# Antibody variants against an EthD domain-containing protein

Target sequence: MGFNATVLYPNEPDTTFDMKYYLSNHMPLVEERFKKYGLKSWEVIQFYDTAAGGSSAQQQKQSGEEKPPFVTGCTLVWDSPDQLGAAMSSEDAKPVLDDIKNFCNKGPVFLGGQVVGKSST

Starting Fv, with heavy (HC) and light (LC) chains each numbered sequentially: VH: EVQLVESGGGLVKPGGSLRLSCAASGFFFRLHAMHWVRQTPEKRLEWVATIEAIFEDTYFPDSVKGRFTISRDNAKNSLYLQMNSLRAEDTAVYYCARLPTIIGFFGPDDGDVWGQGTTVTVSS VL: DIVMTQTPLSLSVTPGQPASISCKSSQRVLIKFGNIQFNWYLQKPGQSPQLLIYYASNRASGVPDRFSGSGSGTDFTLKISRVEAEDVGVYYCMQDNNHRITFGGGTKVEIK

Predicted starting complex, target first:
């Protein structure tokens, strides 16, 4: 099994997120800095705004209820929480976290959890 | 086990300064917003300062803004409150706290953690 | 900032009887990701505050089911269905409006 960290970037009215920078600059930096601690893989998801297709601009501005709570998510795959802990406690975490302001104006939410099931294929 | 331990409280004269410390253990300190909350002699709870994770943005109520600063040392799992220009109304027990967030490191309700408190007395 | 007004200021309750505490905010409490940014805390004698109810109605881990929270907008209620000796202490409501945190004045609960 394994241990995953999921990073979620909040979708607030003034959120900005640069996916091109994230994939071209940030994720390579994450991989470079965290691979030696046991980072196995990562996967990035761009969440869709379900209200984008037809809602009035006024309604979307006022409610926010029709937007997904996050704009982007990234899952980082590890073998154990000790590996994630070592990476996040190291000096290598600082440049990774300091880079966040270059692609997002909102601090992410960080979830860690033990993998309790997956496909064996 | 999750733990917060405050230190640095004491007696200080009006206009003086004091620096409080909080040692965290048992959780990934770097990933959590951290707070200072004080309890007055009248047993009222007053939020005093917040420092966010990641961007480390800081927030203060008007009553202490410009006089207090909050900082963190993620390498040492430590939170600090620098209190300047102290007044009699700053007399309180100061708690270091991790307060509930919508989404935390181990789930949406990671629970709150409060230290035991450290007493600050501002008296001539 | 949002002012949180608790009533009553104190309660003296016969063991086994219900208790109810009201908290009213000066403006609507923020809802963030569908979650009402409103909590209840209990401070037992000689202890630090501890979370009792989060997001208006959810019991924190280890909190007995005799505690329940309800409310929305500006009006919130904490109920204790049967008060026990261990429930003695000061109860505080709290709200968080985008980092602007305020607490209610407290309600002291004691056994008579």
């Amino acid at each position: 099994m394994g241990f995953n960290a999921t990073v979620l970037y909040p979708n607030e009215p003034d959120t900005t997120f640069d996916m091109k920078y994230y994939l071209s600059n940030h994720m390579p930096l994450v991989e470079e800095r965290f691979k030696k601690y046991g980072l196995k893989s990562w996967e990035v998801i761009q969440f869709y705004d379900t209200a984008a297709g037809g809602s009035s601009a006024q309604q979307q501005k006022q409610s926010g209820e029709e937007k997904p709570p996050f704009v982007t998510g990234c899952t980082l795959v590890w073998d154990s929480p000790d590996q994630l802990g070592a990476a996040m406690s190291s000096e290598d975490a600082k440049p990774v976290l300091d880079d966040i302001k270059n692609f997002c104006n909102k601090g992410p939410v960080f979830l860690g959890g033990q993998v309790v099931g997956k496909s064996s294929t | 086990e999750v733990q917060l331990v405050e230190s640095g409280g004491g007696l200080v004269k009006p206009g003086g300064s004091l620096r409080l410390s909080c040692a965290a253990s048992g959780f990934f300190f770097r990933l959590h917003a951290m707070h200072w909350v004080r309890q007055t002699p009248e047993k009222r709870l007053e939020w005093v300062a917040t420092i966010e994770a990641i961007f480390e943005d800081t927030y203060f109520p008007d009553s202490v803004k410009g006089r207090f600063t909050i900082s963190r040392d993620n390498a040492k799992n430590s939170l600090y409150l620098q209190m300047n220009s102290l007044r009699a109304e700053d007399t309180a027990v100061y708690y270091c706290a991790r307060l509930p967030t919508i989404i935390g490191f181990f789930g949406p309700d990671d629970g709150d953690v409060w230290g035991q408190g450290t007493t600050v007395t501002v008296s001539s | 900032d949002i002012v949180m007004t608790q009533t009553p200021l104190s309660l003296s309750v016969t063991p086994g009887q219900p208790a109810s505490i009201s908290c009213k905010s000066s403006q609507r409490v923020l809802i963030k990701f569908g979650n009402i940014q409103f909590n209840w805390y209990l401070q037992k004698p000689g202890q630090s505050p501890q979370l009792l109810i989060y997001y208006a109605s959810n019991r924190a881990s280890g909190v007995p089911d005799r505690f329940s929270g309800s409310g929305s907008g500006t009006d919130f209620t904490l109920k204790i269905s049967r008060v026990e000796a261990e429930d003695v202490g000061v109860y505080y409501c709290m709200q968080d409006n985008n980092h602007r945190i305020t607490f209610g004045g407290g309600t002291k609960v004691e056994i008579k």

All structures and binding effects here are computed predictions, not experimental measurements.

## 1. HC L31I + LC F33Y

HC L31 in CDR-H1 touches target M88 and F110, and LC F33 in CDR-L1 rests against target P69 and F70. Are these mutations likely to reinforce the interaction?

Yes, binding is predicted to improve, and this mutant becomes the current lead. HC I31 keeps target F110 and trades M88 for L97, while LC Y33 adds target V109. Both may fit their hydrophobic patches better, but their effects cannot be separated.

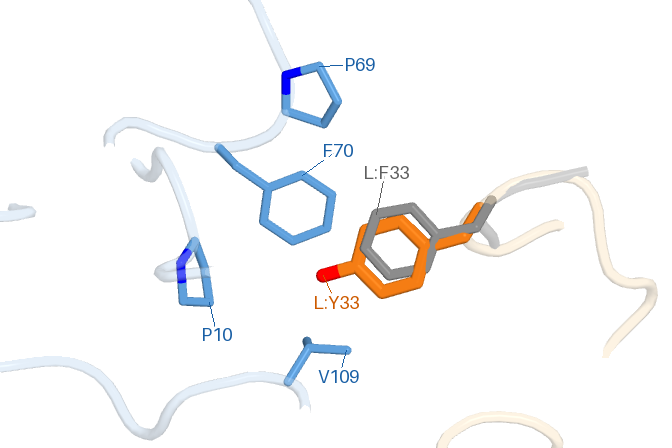
LC F33Y, with the old side chain overlaid in gray, the new one in orange, and target P10, P69, F70 and V109 in blue. The close-ups each come from a single predicted structure, whose polar contacts are dashed; a bond that most other predictions lack is treated as absent in the text.

## 2. HC H32S + HC F55H

HC H32 in CDR-H1 has no lasting target contact, while HC F55 in CDR-H2 lies along target I100, K101 and N105 through G107. How does this mutant compare with the current lead?

It probably outperforms the lead, and both mutations are kept. HC H55 gives up target I100 and G107 but hydrogen-bonds to the C104 backbone. Nearby, HC I31 gains target M88 and HC F28 loses target G85. Histidine may suit this polar loop, though HC S32, still without steady contact, could contribute indirectly.

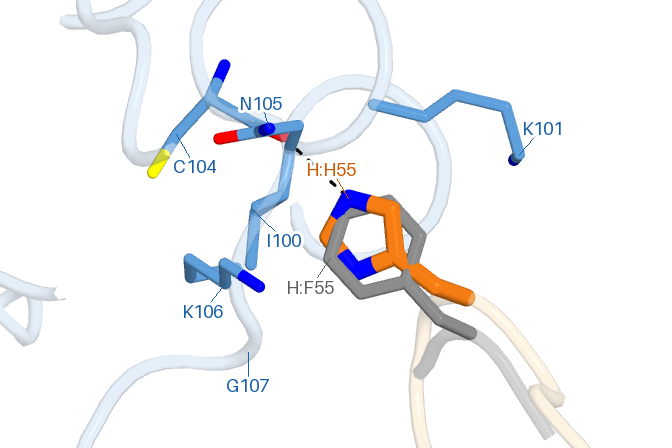
HC F55H beside target K101, C104, N105 and K106.

## 3. HC F28S + LC Y33I

HC F28 in CDR-H1 touches target M88 and S89, and LC Y33 covers target P69, F70 and V109. Do these mutations weaken or strengthen binding?

They are predicted to weaken it greatly, so the lead stands. No reliable bound structure emerges, leaving the new contacts unknown. Losing aromatic rings on both chains may remove too much packing surface.

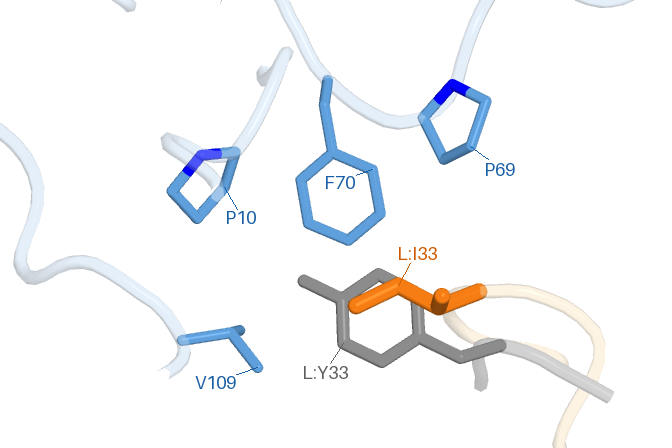
LC Y33I with target P69, F70 and V109.

## 4. HC I54W + LC Y33W

HC I54 in CDR-H2 sits against target L97 and I100, and LC Y33 against target P69, F70 and V109. Is the interaction likely to be reinforced by two tryptophans?

No, it is likely to be severely undermined, and neither is kept. HC W54 additionally reaches target G107, P108 and F110, while LC W33 loses target P69. The bulky indoles may fit poorly, though this mutant alone cannot apportion the blame.

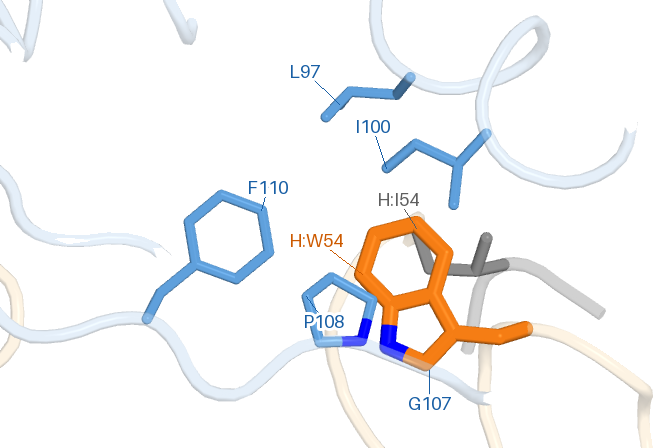
HC I54W among target L97, I100, P108 and F110.

## 5. HC F28S + HC F106E

HC F28 meets target M88 and S89, while HC F106 in CDR-H3 meets target F3 and L84. How does this mutant fare against the current lead?

It probably underperforms and is set aside. Neither new side chain holds a target contact, and HC I31 loses target M88, although HC I54 gains target F110. Small, polar serine and charged glutamate are presumably poor substitutes for rings on this largely hydrophobic surface.

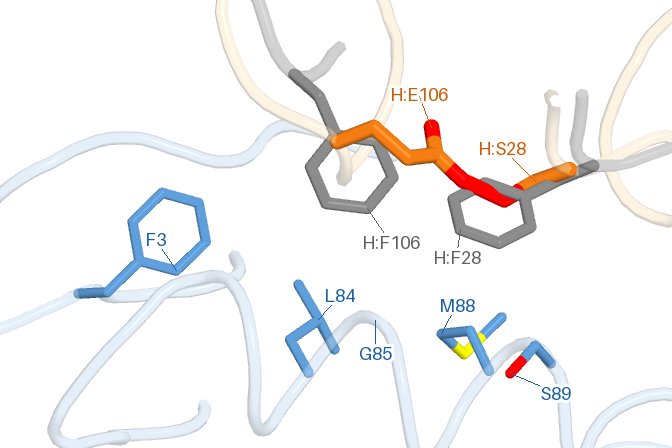
HC F28S + HC F106E with target F3, L84, M88 and S89.

## 6. HC I31G + HC I102M

HC I31 contacts target M88, L97 and F110, and HC I102 in CDR-H3 contacts target V109. Does binding weaken or strengthen with this pair?

It is expected to weaken, leaving the lead unchanged. Both positions disengage from the target, and LC Y33 loses target P69, while HC F28 picks up target L97. Glycine has no side chain to fill the hydrophobic patch, and flexible methionine may settle less readily than isoleucine.

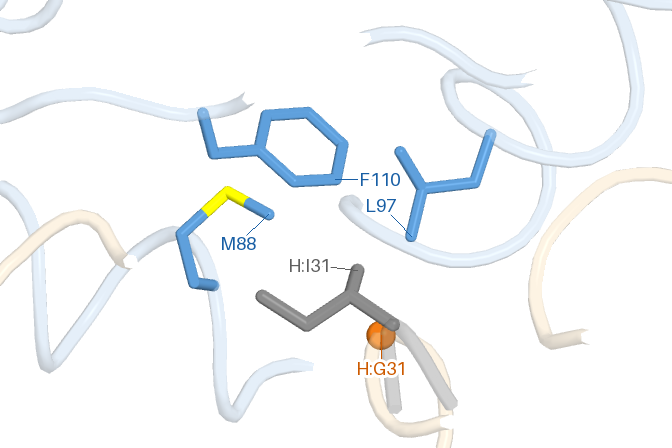
HC I31G with target M88, L97 and F110.

## 7. HC F105S

HC F105 in CDR-H3 lies against target F110 and L111 and shares a backbone hydrogen bond with target G112. Is serine likely to reinforce the interaction?

Yes, predicted binding improves, and this mutant becomes the current lead. HC S105 only grazes target F110, and the hydrogen bond is gone. However, HC F106 gains target F110 and G112, and HC F28 regains target G85. Removing one ring plausibly lets its neighbour settle onto the target strand.

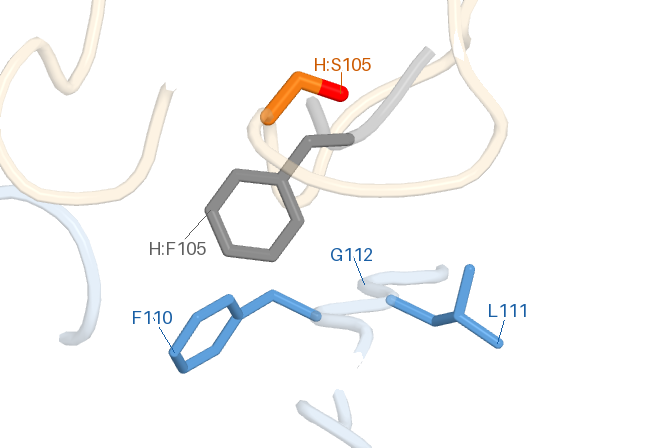
HC F105S beside target F110, L111 and G112.

## 8. HC I31L + HC H55W

HC I31 touches target M88, L97 and F110. HC H55 touches target K101, N105 and K106 and hydrogen-bonds to the C104 backbone. How does this mutant measure up to the current lead?

It probably falls far short and is dropped. HC L31 loses target L97, and HC W55 adds target I100 and G107 but forfeits the hydrogen bond. HC F28 shifts from target M88 to P81, and HC I54 from target I100 to P108, suggesting that the pair disturbs the surrounding fit.

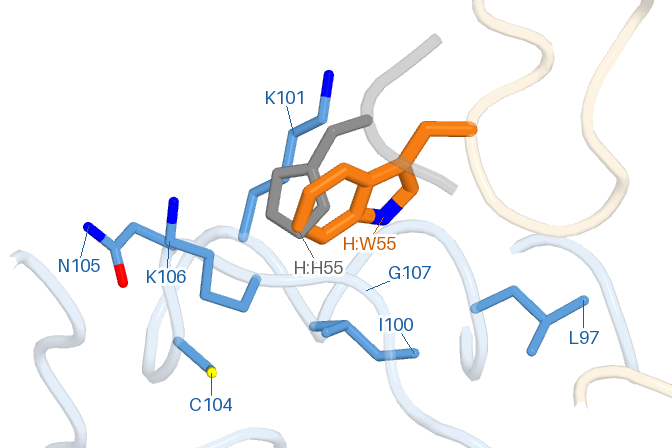
HC H55W with target I100, K101 and C104 through G107.

## 9. HC I54Y + HC I102F

HC I54 rests on target L97 and I100, while HC I102 now only brushes target V109, F110 and L111. Do aromatic replacements weaken or strengthen binding?

They weaken modelled binding, so both isoleucines stay. HC Y54 trades target L97 for G107 and P108. HC F102 engages target F70 and V109, while LC Y33 loses V109. The rings may be displacing useful packing.

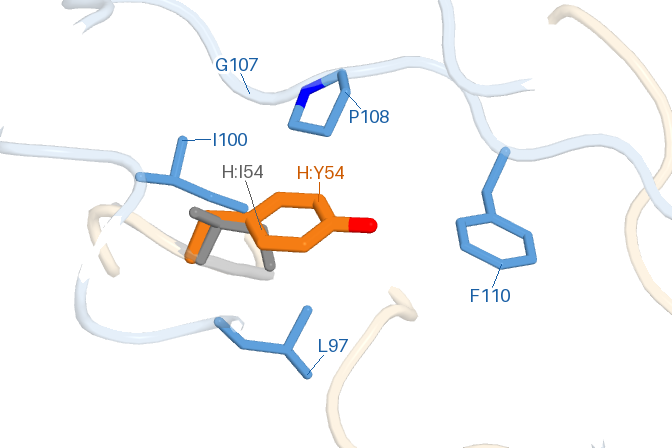
HC I54Y near target L97, I100, G107 and P108.

## 10. HC I31L + HC G107S

HC I31 lies against target M88, L97 and F110, whereas HC G107 in CDR-H3 has no persistent target contact. Is this pair likely to reinforce the interaction?

No, it likely undermines it, and the lead holds. HC L31 keeps the same partners, and HC S107 gains none. HC F28 loses target M88, while HC I54 gains target P108 and HC H55 gains target I100. These contacts do not clearly explain the decline.

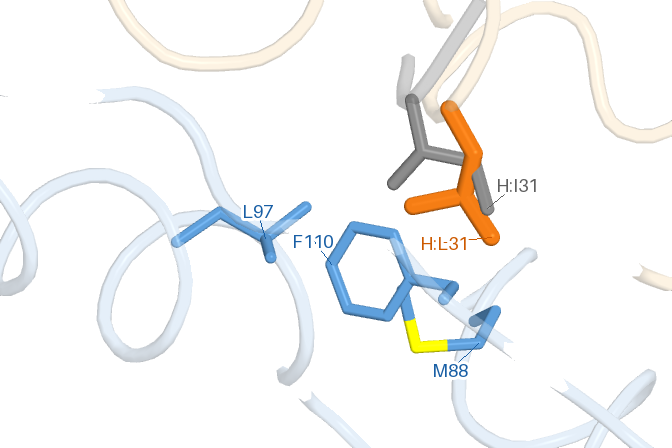
HC I31L among target M88, L97 and F110.

## 11. HC H55Y

HC H55 sits against target K101, N105 and K106 and hydrogen-bonds to the C104 backbone. How does the tyrosine mutant compare with the current lead?

It probably underperforms, so histidine stays. HC Y55 keeps those contacts and a hydrogen bond to target C104, and also presses against that residue. The contacts leave the loss unexplained, but the hydrogen bond alone is evidently not enough.

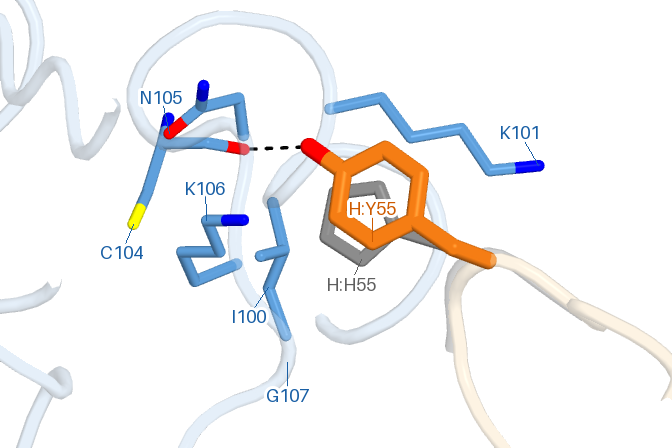
HC H55Y beside target K101, C104, N105 and K106.

## 12. HC F28L + HC H55F

HC F28 touches target G85 and M88, and HC H55 engages target K101 and C104 through K106. Do these mutations weaken or strengthen binding?

Neither: predicted binding is about steady, and the lead is retained. HC L28 keeps only target M88, which HC I31 loses. HC F55 lacks the hydrogen bond but adds target I100 and G107, so broader packing may compensate.

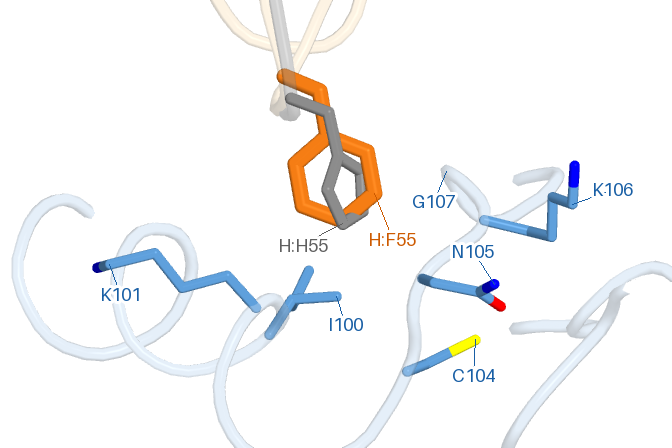
HC H55F with target I100, K101 and C104 through G107.

## 13. HC I31W + LC Y33F

HC I31 meets target M88, L97 and F110, and LC Y33 meets target P69, F70 and V109. Is the interaction likely to be reinforced by these replacements?

No, it is likely to be badly undermined, and both are discarded. The bound arrangement is too uncertain to assign contacts. Since the starting design accommodates LC F33, crowding by HC W31 is the likelier cause, though it is not tested alone.

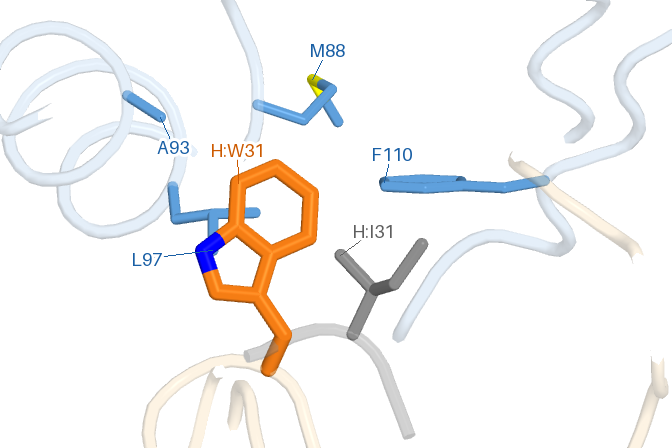
HC I31W with target M88, A93, L97 and F110.

## 14. HC I54W

HC I54 contacts the target's helical residues L97 and I100. How does tryptophan here, on its own, compare with the current lead?

It probably performs far worse and is not kept. HC W54 again extends to target G107, P108 and F110, and HC R30 gains a salt bridge to target D98, but HC I31 loses target M88. The added contacts bring no net benefit, perhaps because the large ring strains the neighbouring fit.

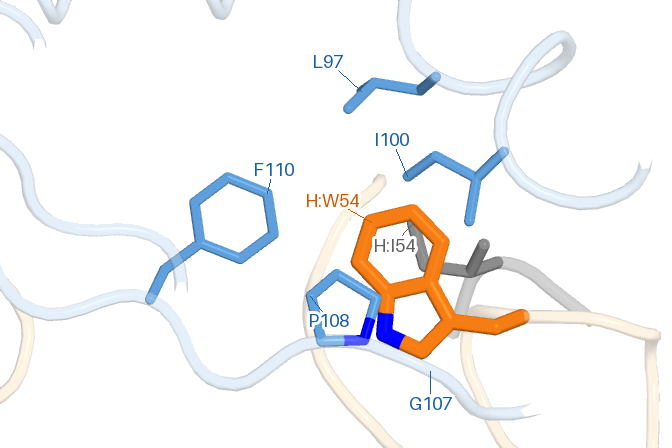
HC I54W beside target L97, I100, G107, P108 and F110.

## 15. HC F106W

HC F106 nestles among target A5, L84, M88 and F110 through G112. Does a larger ring weaken or strengthen binding?

Binding is expected to stay about level, so the lead keeps phenylalanine. HC W106 holds target L84 and F110 through G112 but loses A5 and M88. This hydrophobic site seems to accept either aromatic side chain.

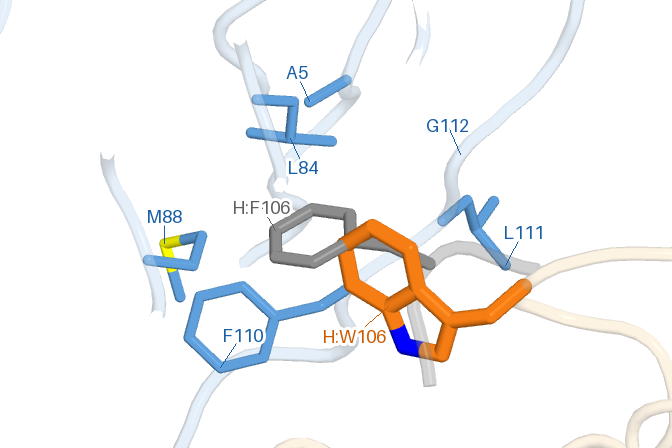
HC F106W among target A5, L84, M88 and F110 through G112.

## 16. LC Y33W

LC Y33 covers target P69, F70 and V109. Is tryptophan alone likely to reinforce the interaction?

No, it likely undermines it, and tyrosine stays. LC W33 keeps those partners and adds target P10, but HC I31 loses target M88. The larger ring may shift how the antibody sits.

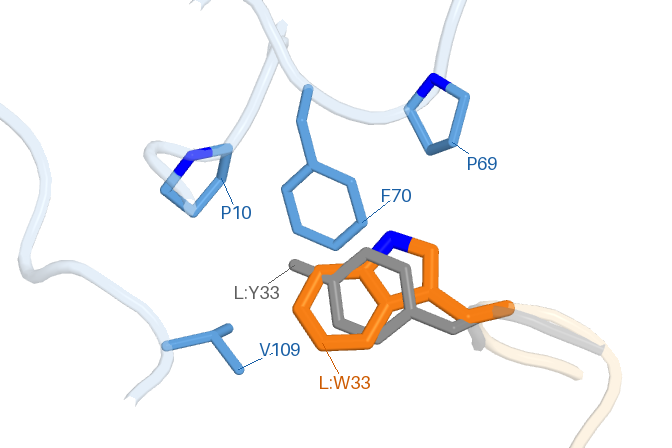
LC Y33W beside target P10, P69, F70 and V109.

## What the predictions favor

The best design is mutant 7, carrying HC L31I + HC H32S + HC F55H + HC F105S + LC F33Y. It is predicted to bind far better than the start, with moderate confidence in its modelled interface.

Its sequence: VH: EVQLVESGGGLVKPGGSLRLSCAASGFFFRISAMHWVRQTPEKRLEWVATIEAIHEDTYFPDSVKGRFTISRDNAKNSLYLQMNSLRAEDTAVYYCARLPTIIGSFGPDDGDVWGQGTTVTVSS VL: DIVMTQTPLSLSVTPGQPASISCKSSQRVLIKYGNIQFNWYLQKPGQSPQLLIYYASNRASGVPDRFSGSGSGTDFTLKISRVEAEDVGVYYCMQDNNHRITFGGGTKVEIK

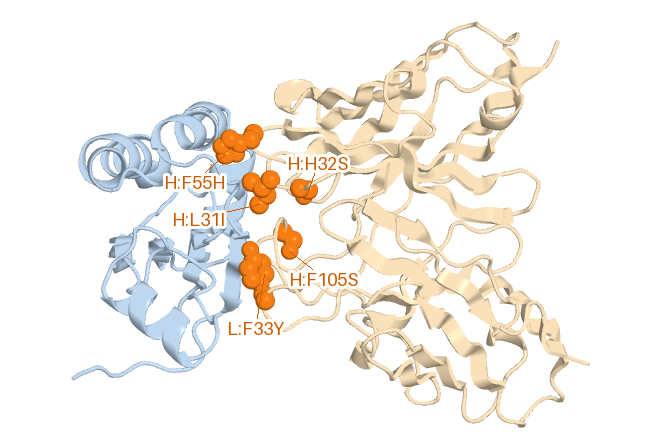
The final complex, with the target pale blue, the binder pale orange, and side chains that differ from the start as orange spheres.

The predictions favor hydrophobic coverage of target L84, M88, L97, I100 and F110. Compact, branched isoleucines suit HC 31 and HC 54, and an aromatic ring suits HC 106, with serine preferred over phenylalanine beside it at HC 105. HC 28 appears to want a hydrophobic side chain against target M88.

Around that core, they favor tyrosine at LC 33 against target P69, F70 and V109, and histidine at HC 55 by the target's C104 backbone, though phenylalanine there does about as well alongside HC F28L. HC R30 touches target L97 and hydrogen-bonds to the S90 backbone, and HC I103 touches target V109, but neither position is varied.

Single mutations argue against tryptophan at HC 54 or LC 33 and tyrosine at HC 55. Paired mutations argue, less directly, against glycine, leucine or tryptophan at HC 31, tryptophan at HC 55, and polar replacements at HC 28 and HC 106. Overall, the predictions favor side chains sized to their sites over those that simply touch more of the target.